# Shaping a nanobody to the helices of a manganese transport regulator

How does a binder grip a surface that is both charged and oily? This site on the manganese transport regulator from Bacillota mixes glutamates, lysines and arginine with small nonpolar side chains, on helices beside a loop at the chain's end. Any polar group that a nanobody covers here gives up water and needs a partner in return. All structures and outcomes below are computed, by comparing predicted interfaces, and none is measured.

Target sequence: MPHVLTGSSSMQDYLEAILDLAEKDGLVRVSDIASRLSISKPSVTQMIENLKKQELVKQEPYGPVELTGAGRELATKVRQRHRLLKKFLIDVLEVDPEIAERDACMIEHVISPQTMEKLVEFLAVFSTREGLINKD

Starting nanobody: QVQLVETGGGLVQPGGSLRLSCTASGFIADYPFSTWYRQAPGKQRELVAVITSIRGVTNYTDSVRGRFTISRDNTKNMVYLQMNSLKPEDTAVYYCNVFDSDSWGQGTQVTVSS

The two are predicted to dock like this:
Amino acid sequence: MPHVLTGSSSMQDYLEAILDLAEKDGLVRVSDIASRLSISKPSVTQMIENLKKQELVKQEPYGPVELTGAGRELATKVRQRHRLLKKFLIDVLEVDPEIAERDACMIEHVISPQTMEKLVEFLAVFSTREGLINKD
Amino acid sequence: QVQLVETGGGLVQPGGSLRLSCTASGFIADYPFSTWYRQAPGKQRELVAVITSIRGVTNYTDSVRGRFTISRDNTKNMVYLQMNSLKPEDTAVYYCNVFDSDSWGQGTQVTVSS
């Protein structure tokens, strides 16, 4: 489907956090998400209920938060946008990594799909022309 | 972690051609772009060619431009490198990858020798 991401910016941040936490620790709890996003547990609980209603996550009573197939697909696309923006800011613009991380998080929610596609193409060409190599 | 498998390397005379193939454990089209690298003995791995997933925009390092062609077949989940007019300096292990993967396959050896 088109590269237009669904869901609110807040929902996208949650999905990305859940994906990262699941890959790191396996089990994802409300407290893990709250700590990762620096927000209250009640706010996380409310958003998890919204994500369940949209069938992007599931949670058995007393169980961990898990991405559905649709949730994982969306979370993966959000994370790829973040990583592409961060790589551009660091490798091309030489922005300090902490600033690049914060800026990438903000830009990924507002950048249009066409602009993102052009950025991908630029990064591919720039890397080849400048001799920049993926890290080993 | 994506797993990458390269095939199609071999021994060929200068001026010859080879076609390399790359497949992956995940869908390659889900990554923003795919790449071919090569590494000669004692040298750093260098980027050779790139293709973007949405529009198929390509680019090449100067030493191979006009001789090598990167392409893809999304239905077969494959990326290819057609290498024509091969020269001894093209001798290397060739690796494919996708954007932001730190995982590498075993590569495929290309040897160009008279």

Numbering runs sequentially along each chain and follows no antibody scheme. Each step mutates the nanobody and is compared with the current lead, initially the starting design.

## 1. D30H/R55F/F99N

What happens when all three binding loops change at once? Predicted affinity falls sharply. In the starting design, D30 makes a backbone hydrogen bond to the target's Q80, R55 forms a salt bridge with its E121, and F99 lies against its R83, L84 and K87. The variant has no reliable pose, so the lost charge and lost ring are only suspects.

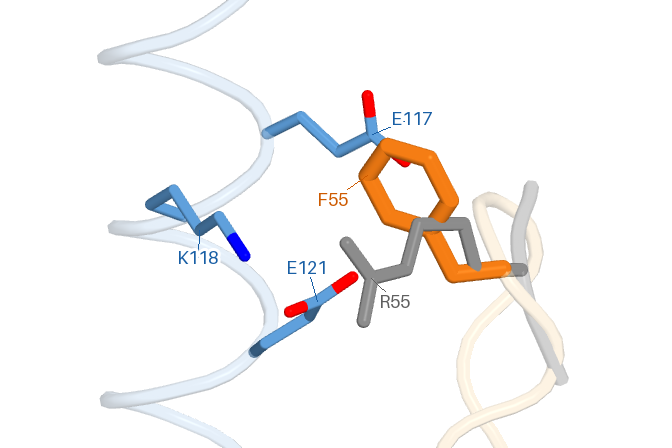
R55F, overlaid on the earlier pose near E117, K118 and E121, with the old side chain gray, the new one orange and target residues blue. Throughout, dashed lines are the polar contacts of just the one model drawn; some don't hold up in repeat predictions, and the text doesn't count them.

## 2. D30L/D100S

How does the binder fare without two aspartates? It is predicted to bind more tightly, and this becomes the current lead. In CDR1, L30 trades the backbone bond to Q80 for packing against the target's E73, T76 and K77, whose carbon portions plausibly suit a nonpolar neighbour. In CDR3, S100 replaces the salt bridge to the target's R83 with a hydrogen bond. The pose also shifts, bringing the binder's Y31 and the backbone of its F99 to Q80, so neither mutation can take sole credit.

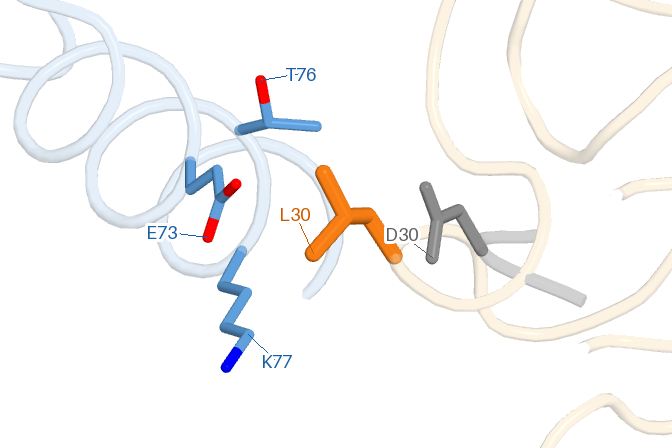
D30L beside the target's E73, T76 and K77.

## 3. I54K/D102N

And if the binder's charge moves further toward positive? Predicted affinity rises, and both mutations are carried forward. K54 in CDR2 rests on the target's E117 as isoleucine did, and neighbouring R55 regains a contact there that it lost in step 2. N102 brushes the target's N134 and D136, where aspartate had no steady contact. No new salt bridge appears, but both changes may suit their acidic surroundings.

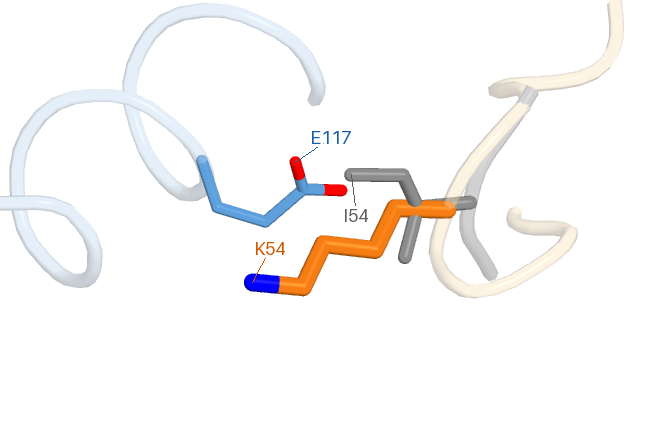
I54K next to the target's E117.

## 4. Y31R/F33M

Can flexible chains stand in for two CDR1 rings? The modelled interaction gets much weaker, with no dependable pose. In the current lead, Y31 covers the target's T76 and Q80, and F33 covers its L123 and A124. Arginine and methionine may be too pliable to reproduce those broad surfaces.

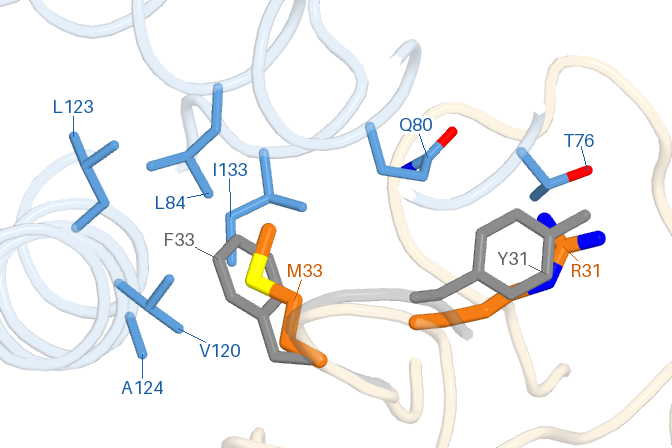
Y31R and F33M overlaid on the earlier pose, with the target's T76, Q80, L123 and A124.

## 5. P32Q/V50Q/F99E

What if three nonpolar side chains turn polar? The design ranks far worse and cannot be placed with confidence. P32 had nestled against the target's Q80, L84 and V120, V50 against A124 and T128, and F99 against R83, L84 and K87. Glutamate might pair with those basic residues, but both contacts with L84 would become polar, a likely cost.

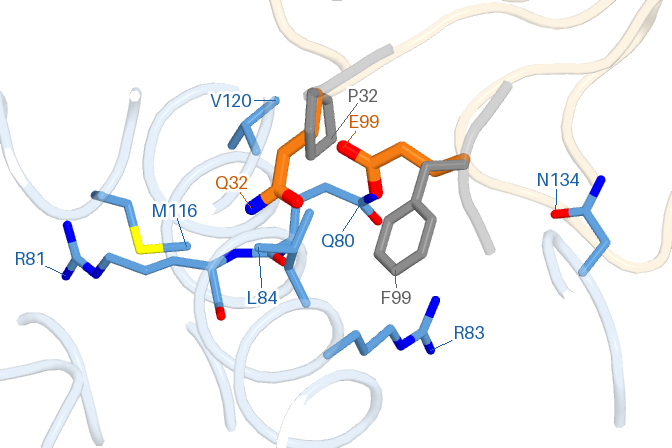
P32Q and F99E overlaid on the earlier pose, near the target's Q80, R83, L84 and V120.

## 6. F27R/R55K

What comes of offering arginine to one glutamate and lysine to another? The pair is predicted to impair binding severely. R27 keeps phenylalanine's contact with the target's E73 and adds a salt bridge. K55, however, only touches E121, losing arginine's salt bridge there and its packing on E117. The binder's T52 also leaves E121, and F99 loses its backbone bond to Q80. Charge alone seems insufficient at 55, where arginine's reach and forked tip may matter.

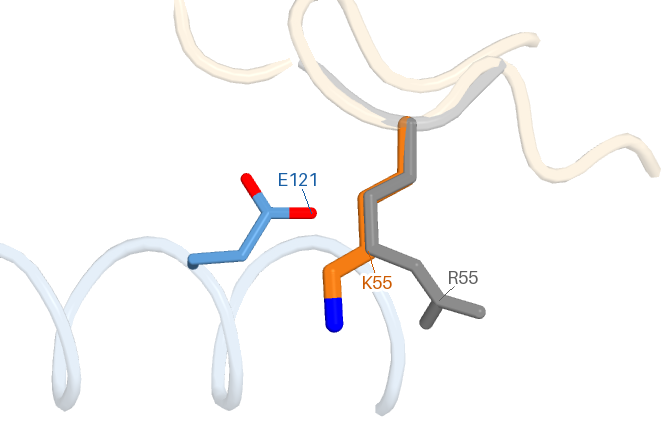
R55K at the target's E121, with the old binder overlaid on the new pose.

## 7. L30I/Y31R/S100L

How does an isomer swap fare alongside two bolder changes? This variant is predicted to bind far more weakly, and its pose is uncertain. Isoleucine resembles the leucine lying on the target's E73, T76 and K77. Arginine again removes the Y31 ring, however, and L100 cannot make serine's side-chain hydrogen bonds to the target's Q80 and R83. The result says little about isoleucine itself.

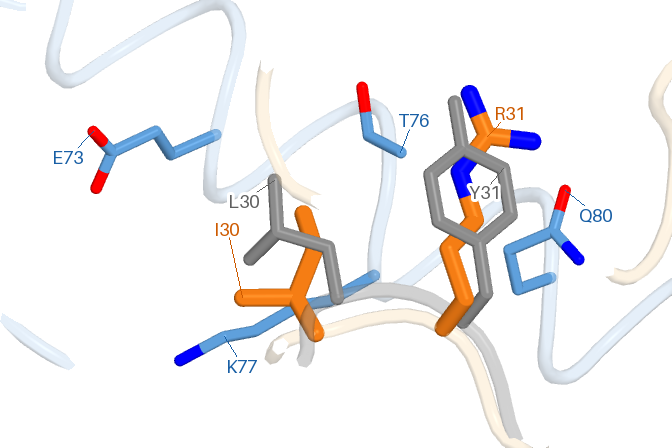
L30I and Y31R overlaid on the earlier pose, beside the target's E73, T76, K77 and Q80.

## 8. S34E/S100D

What does aspartate do on returning to 100, with a glutamate added at 34? Predicted affinity falls. D100 restores the salt bridge to the target's R83, but serine's bonds to Q80 and N134 go, as does the F99 backbone bond to Q80. Position 34 makes no steady target contact before or after. The ion pair may not repay the lost hydrogen bonds, though E34 could act indirectly.

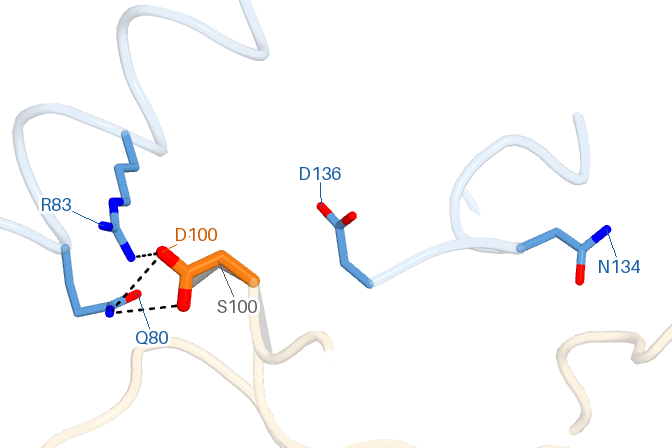
S100D among the target's Q80, R83, N134 and D136.

## 9. Y31S/S100K

Would lysine at 100 do differently, paired with serine at 31? The combination ranks far worse, and no trustworthy pose emerges. Serine is too small to cover the target's T76 and Q80 as Y31 does. Lysine puts a positive charge where S100 bonded to the target's R83, which may add repulsion.

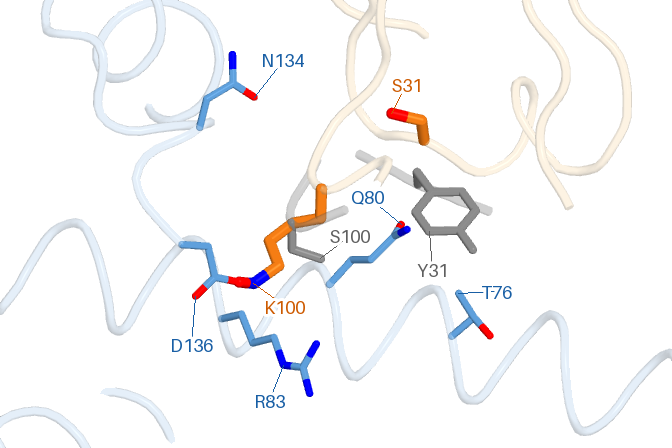
Y31S and S100K with the target's T76, Q80, R83 and N134.

## 10. L30D/Y31F/S100D

What if both original aspartates return and Y31 loses its hydroxyl? The modelled interaction gets weaker. D100 again pairs with the target's R83, but CDR1 loosens: D30 and F31 only graze Q80, the packing on E73, T76 and K77 disappears, and the binder's F27 leaves E73. New contacts elsewhere, including framework L47 on the target's S127, do not appear to compensate. This fits step 2, although the hydroxyl's role remains unseparated.

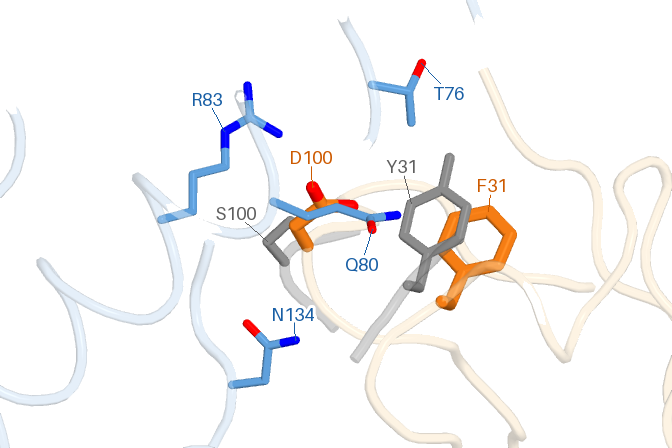
Y31F and S100D near the target's T76, Q80, R83 and N134.

## 11. L30V/V50N/S100H

What follows from a smaller residue at 30, an amide at 50 and a ring at 100? Together they are predicted to improve binding, and all three enter the current lead. V30 retains leucine's contacts with the target's E73, T76 and K77. N50 still packs on A124 and, though it leaves T128, adds hydrogen bonds to the A124 backbone and to S127. H100 gives up serine's side-chain bonds but lies against R83 and keeps the backbone bond to N134.

The binder's L47 also gains contact with the target's S127, while its N59 loses a hydrogen bond to T128. The well-partnered amide at 50 is an attractive explanation, but no variant isolates it.

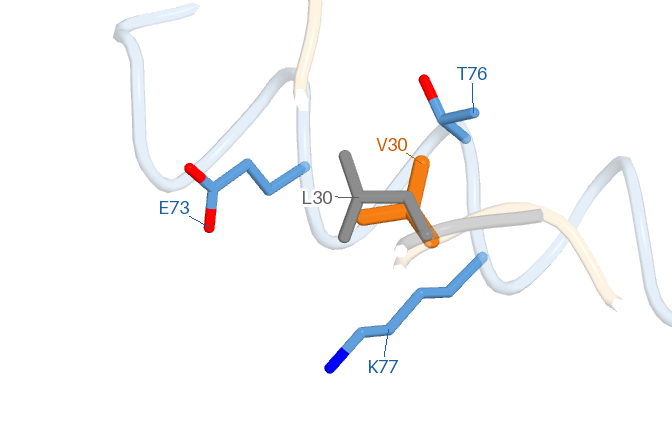
L30V against the target's E73, T76 and K77.

## 12. F33V/N50L/N59F

Can purely nonpolar side chains serve around the target's A124? Predicted affinity drops steeply, leaving no credible pose. Valine offers less surface than F33 did to the target's L123 and A124, leucine cannot make the hydrogen bonds of N50, and phenylalanine adds bulk where N59 met V125 and T128. Any of these could contribute.

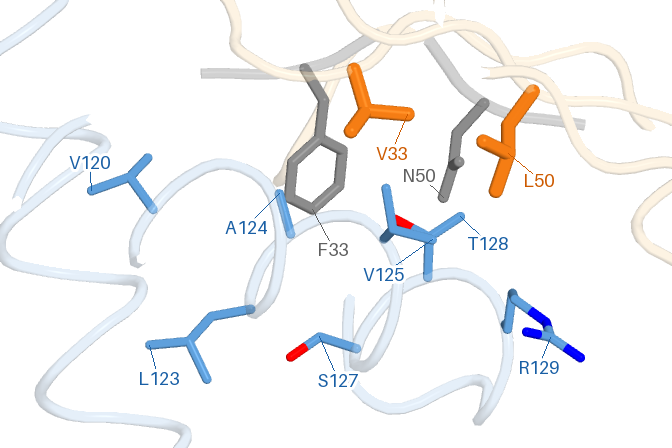
F33V and N50L by the target's L123, A124, S127 and T128.

## 13. N59M/S101D

How about methionine in CDR2 and an acid in CDR3? The binder ranks far worse, with its placement unresolved. Methionine replaces the compact N59 against the target's V125 and T128. S101 had bonded to the target's N134 through backbone, which aspartate could in principle preserve, so the contacts give no clear explanation. Repulsion from the target's nearby D136 is one possibility.

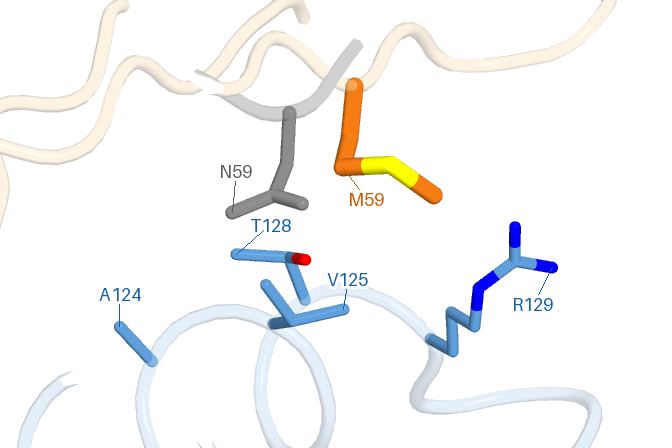
N59M near the target's A124, V125, T128 and R129.

## 14. S34M/N50V/N102S

What happens when valine returns to 50, with changes at 34 and 102? The modelled interaction weakens greatly, and the pose is in doubt. Valine forfeits the N50 hydrogen bonds to the target's A124 and S127, and serine shortens the side chain resting on its D136. Yet earlier leads carried V50, so that loss is an incomplete explanation. S34 had no steady target contact, but a bulky methionine might disturb the binder's own packing.

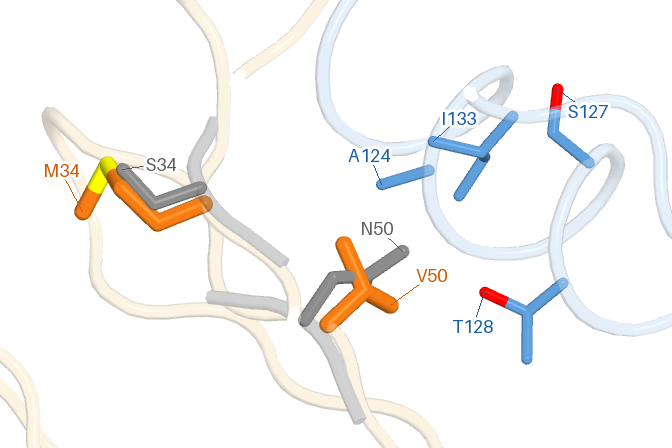
S34M and N50V with the target's A124, S127, T128 and I133.

## 15. T52N/R55L

Can an amide and a leucine take over beside the target's E121? They are predicted to impair binding heavily, and no convincing pose is found. T52 had packed on the target's V120 and E121, and asparagine lacks its methyl group. Leucine removes the unfavourable closeness of R55 to the target's K118, but also the salt bridge to E121, which is probably worth more.

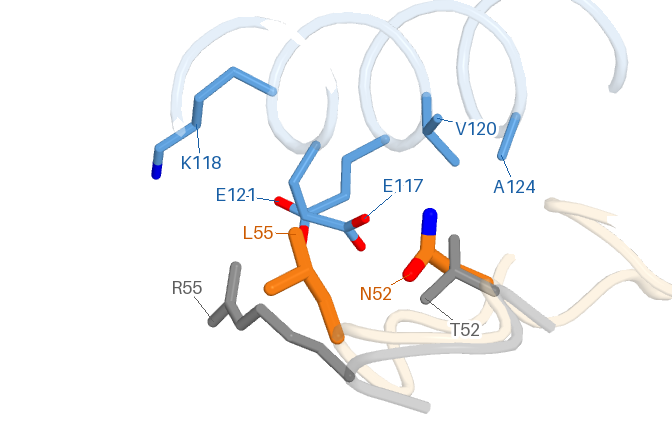
T52N and R55L overlaid on the earlier pose, near the target's E117, K118, V120 and E121.

## 16. T52H/F99Q

What if a ring is added at 52 and removed at 99? The variant is predicted to bind much more weakly, without a settled pose. Histidine may crowd the space T52 fills against the target's V120 and E121. Glutamine, like asparagine and glutamate before it, lacks the flat nonpolar face that F99 presents to the target's R83, L84 and K87.

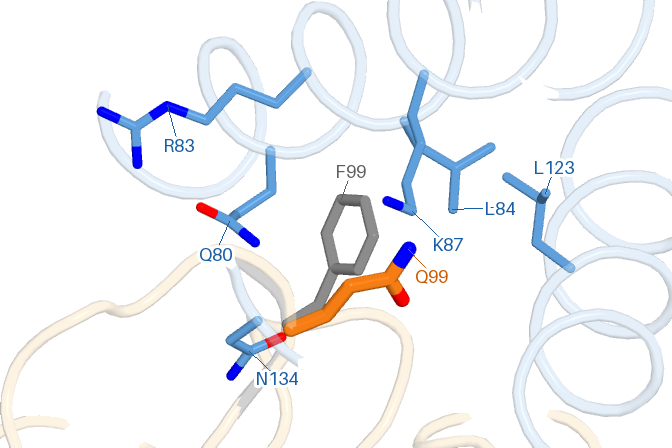
F99Q overlaid on the earlier pose, among the target's Q80, R83, L84 and K87.

## 17. F27W/N59I

How do a larger ring at 27 and a branched chain at 59 fare? Predicted affinity falls a long way, and the pose cannot be trusted. F27 had rested on the target's E73, and N59 on its V125 and T128. Each nonpolar replacement of N59 has accompanied a steep fall, hinting that a small polar residue suits it, though another mutation was always present.

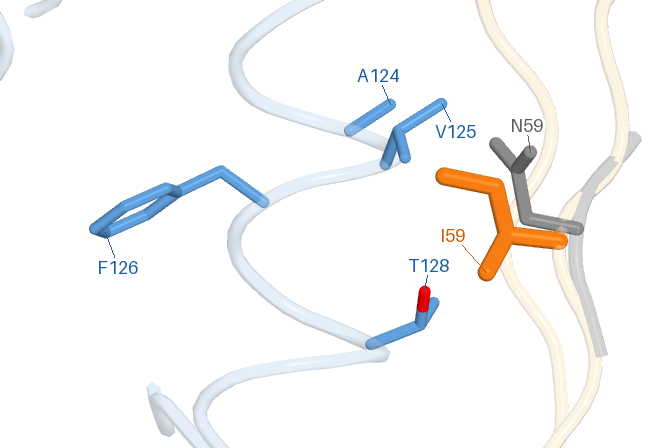
N59I overlaid on the earlier pose, beside the target's A124, V125, F126 and T128.

## What this target wants from a binder

The best design is the lead from step 11, which differs from the start by D30V/V50N/I54K/D100H/D102N. It ranks far better than the starting nanobody, and its interface is predicted with confidence.

Final nanobody: QVQLVETGGGLVQPGGSLRLSCTASGFIAVYPFSTWYRQAPGKQRELVANITSKRGVTNYTDSVRGRFTISRDNTKNMVYLQMNSLKPEDTAVYYCNVFHSNSWGQGTQVTVSS

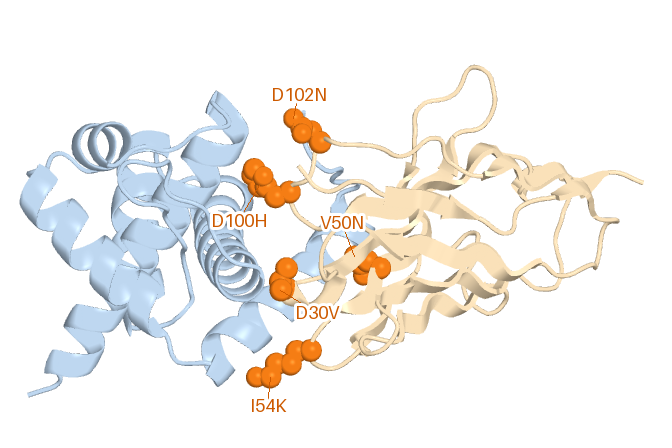
The final complex, with the target pale blue, the binder pale orange and side chains that differ from the start as orange spheres.

Because the mutations came in groups, the preferences at single positions remain inferences. In CDR1, the predictions favor valine or leucine at 30 against the target's E73, T76 and K77, flanked by the rings of F27 and Y31. The binder's P32, F33 and F99 cover the nonpolar patch formed by the target's L84, V120, L123 and A124.

In CDR2, they favor arginine at 55 for the target's E121, lysine at 54 beside E117, compact T52 and N59, and asparagine at 50 bonding to A124 and S127. In CDR3, they favor histidine or serine at 100 beside the target's R83, backbone bonds from 98, 100 and 101 to N134, and neutral asparagine at 102 next to D136.

The predictions argue against aspartate at 30 or 100, stripping the rings from 31, 33 or 99, replacing R55 even with lysine, making 59 nonpolar, and enlarging S34. A new salt bridge is not enough on this charged surface: the variants that gain one while losing packing or hydrogen bonds all rank worse.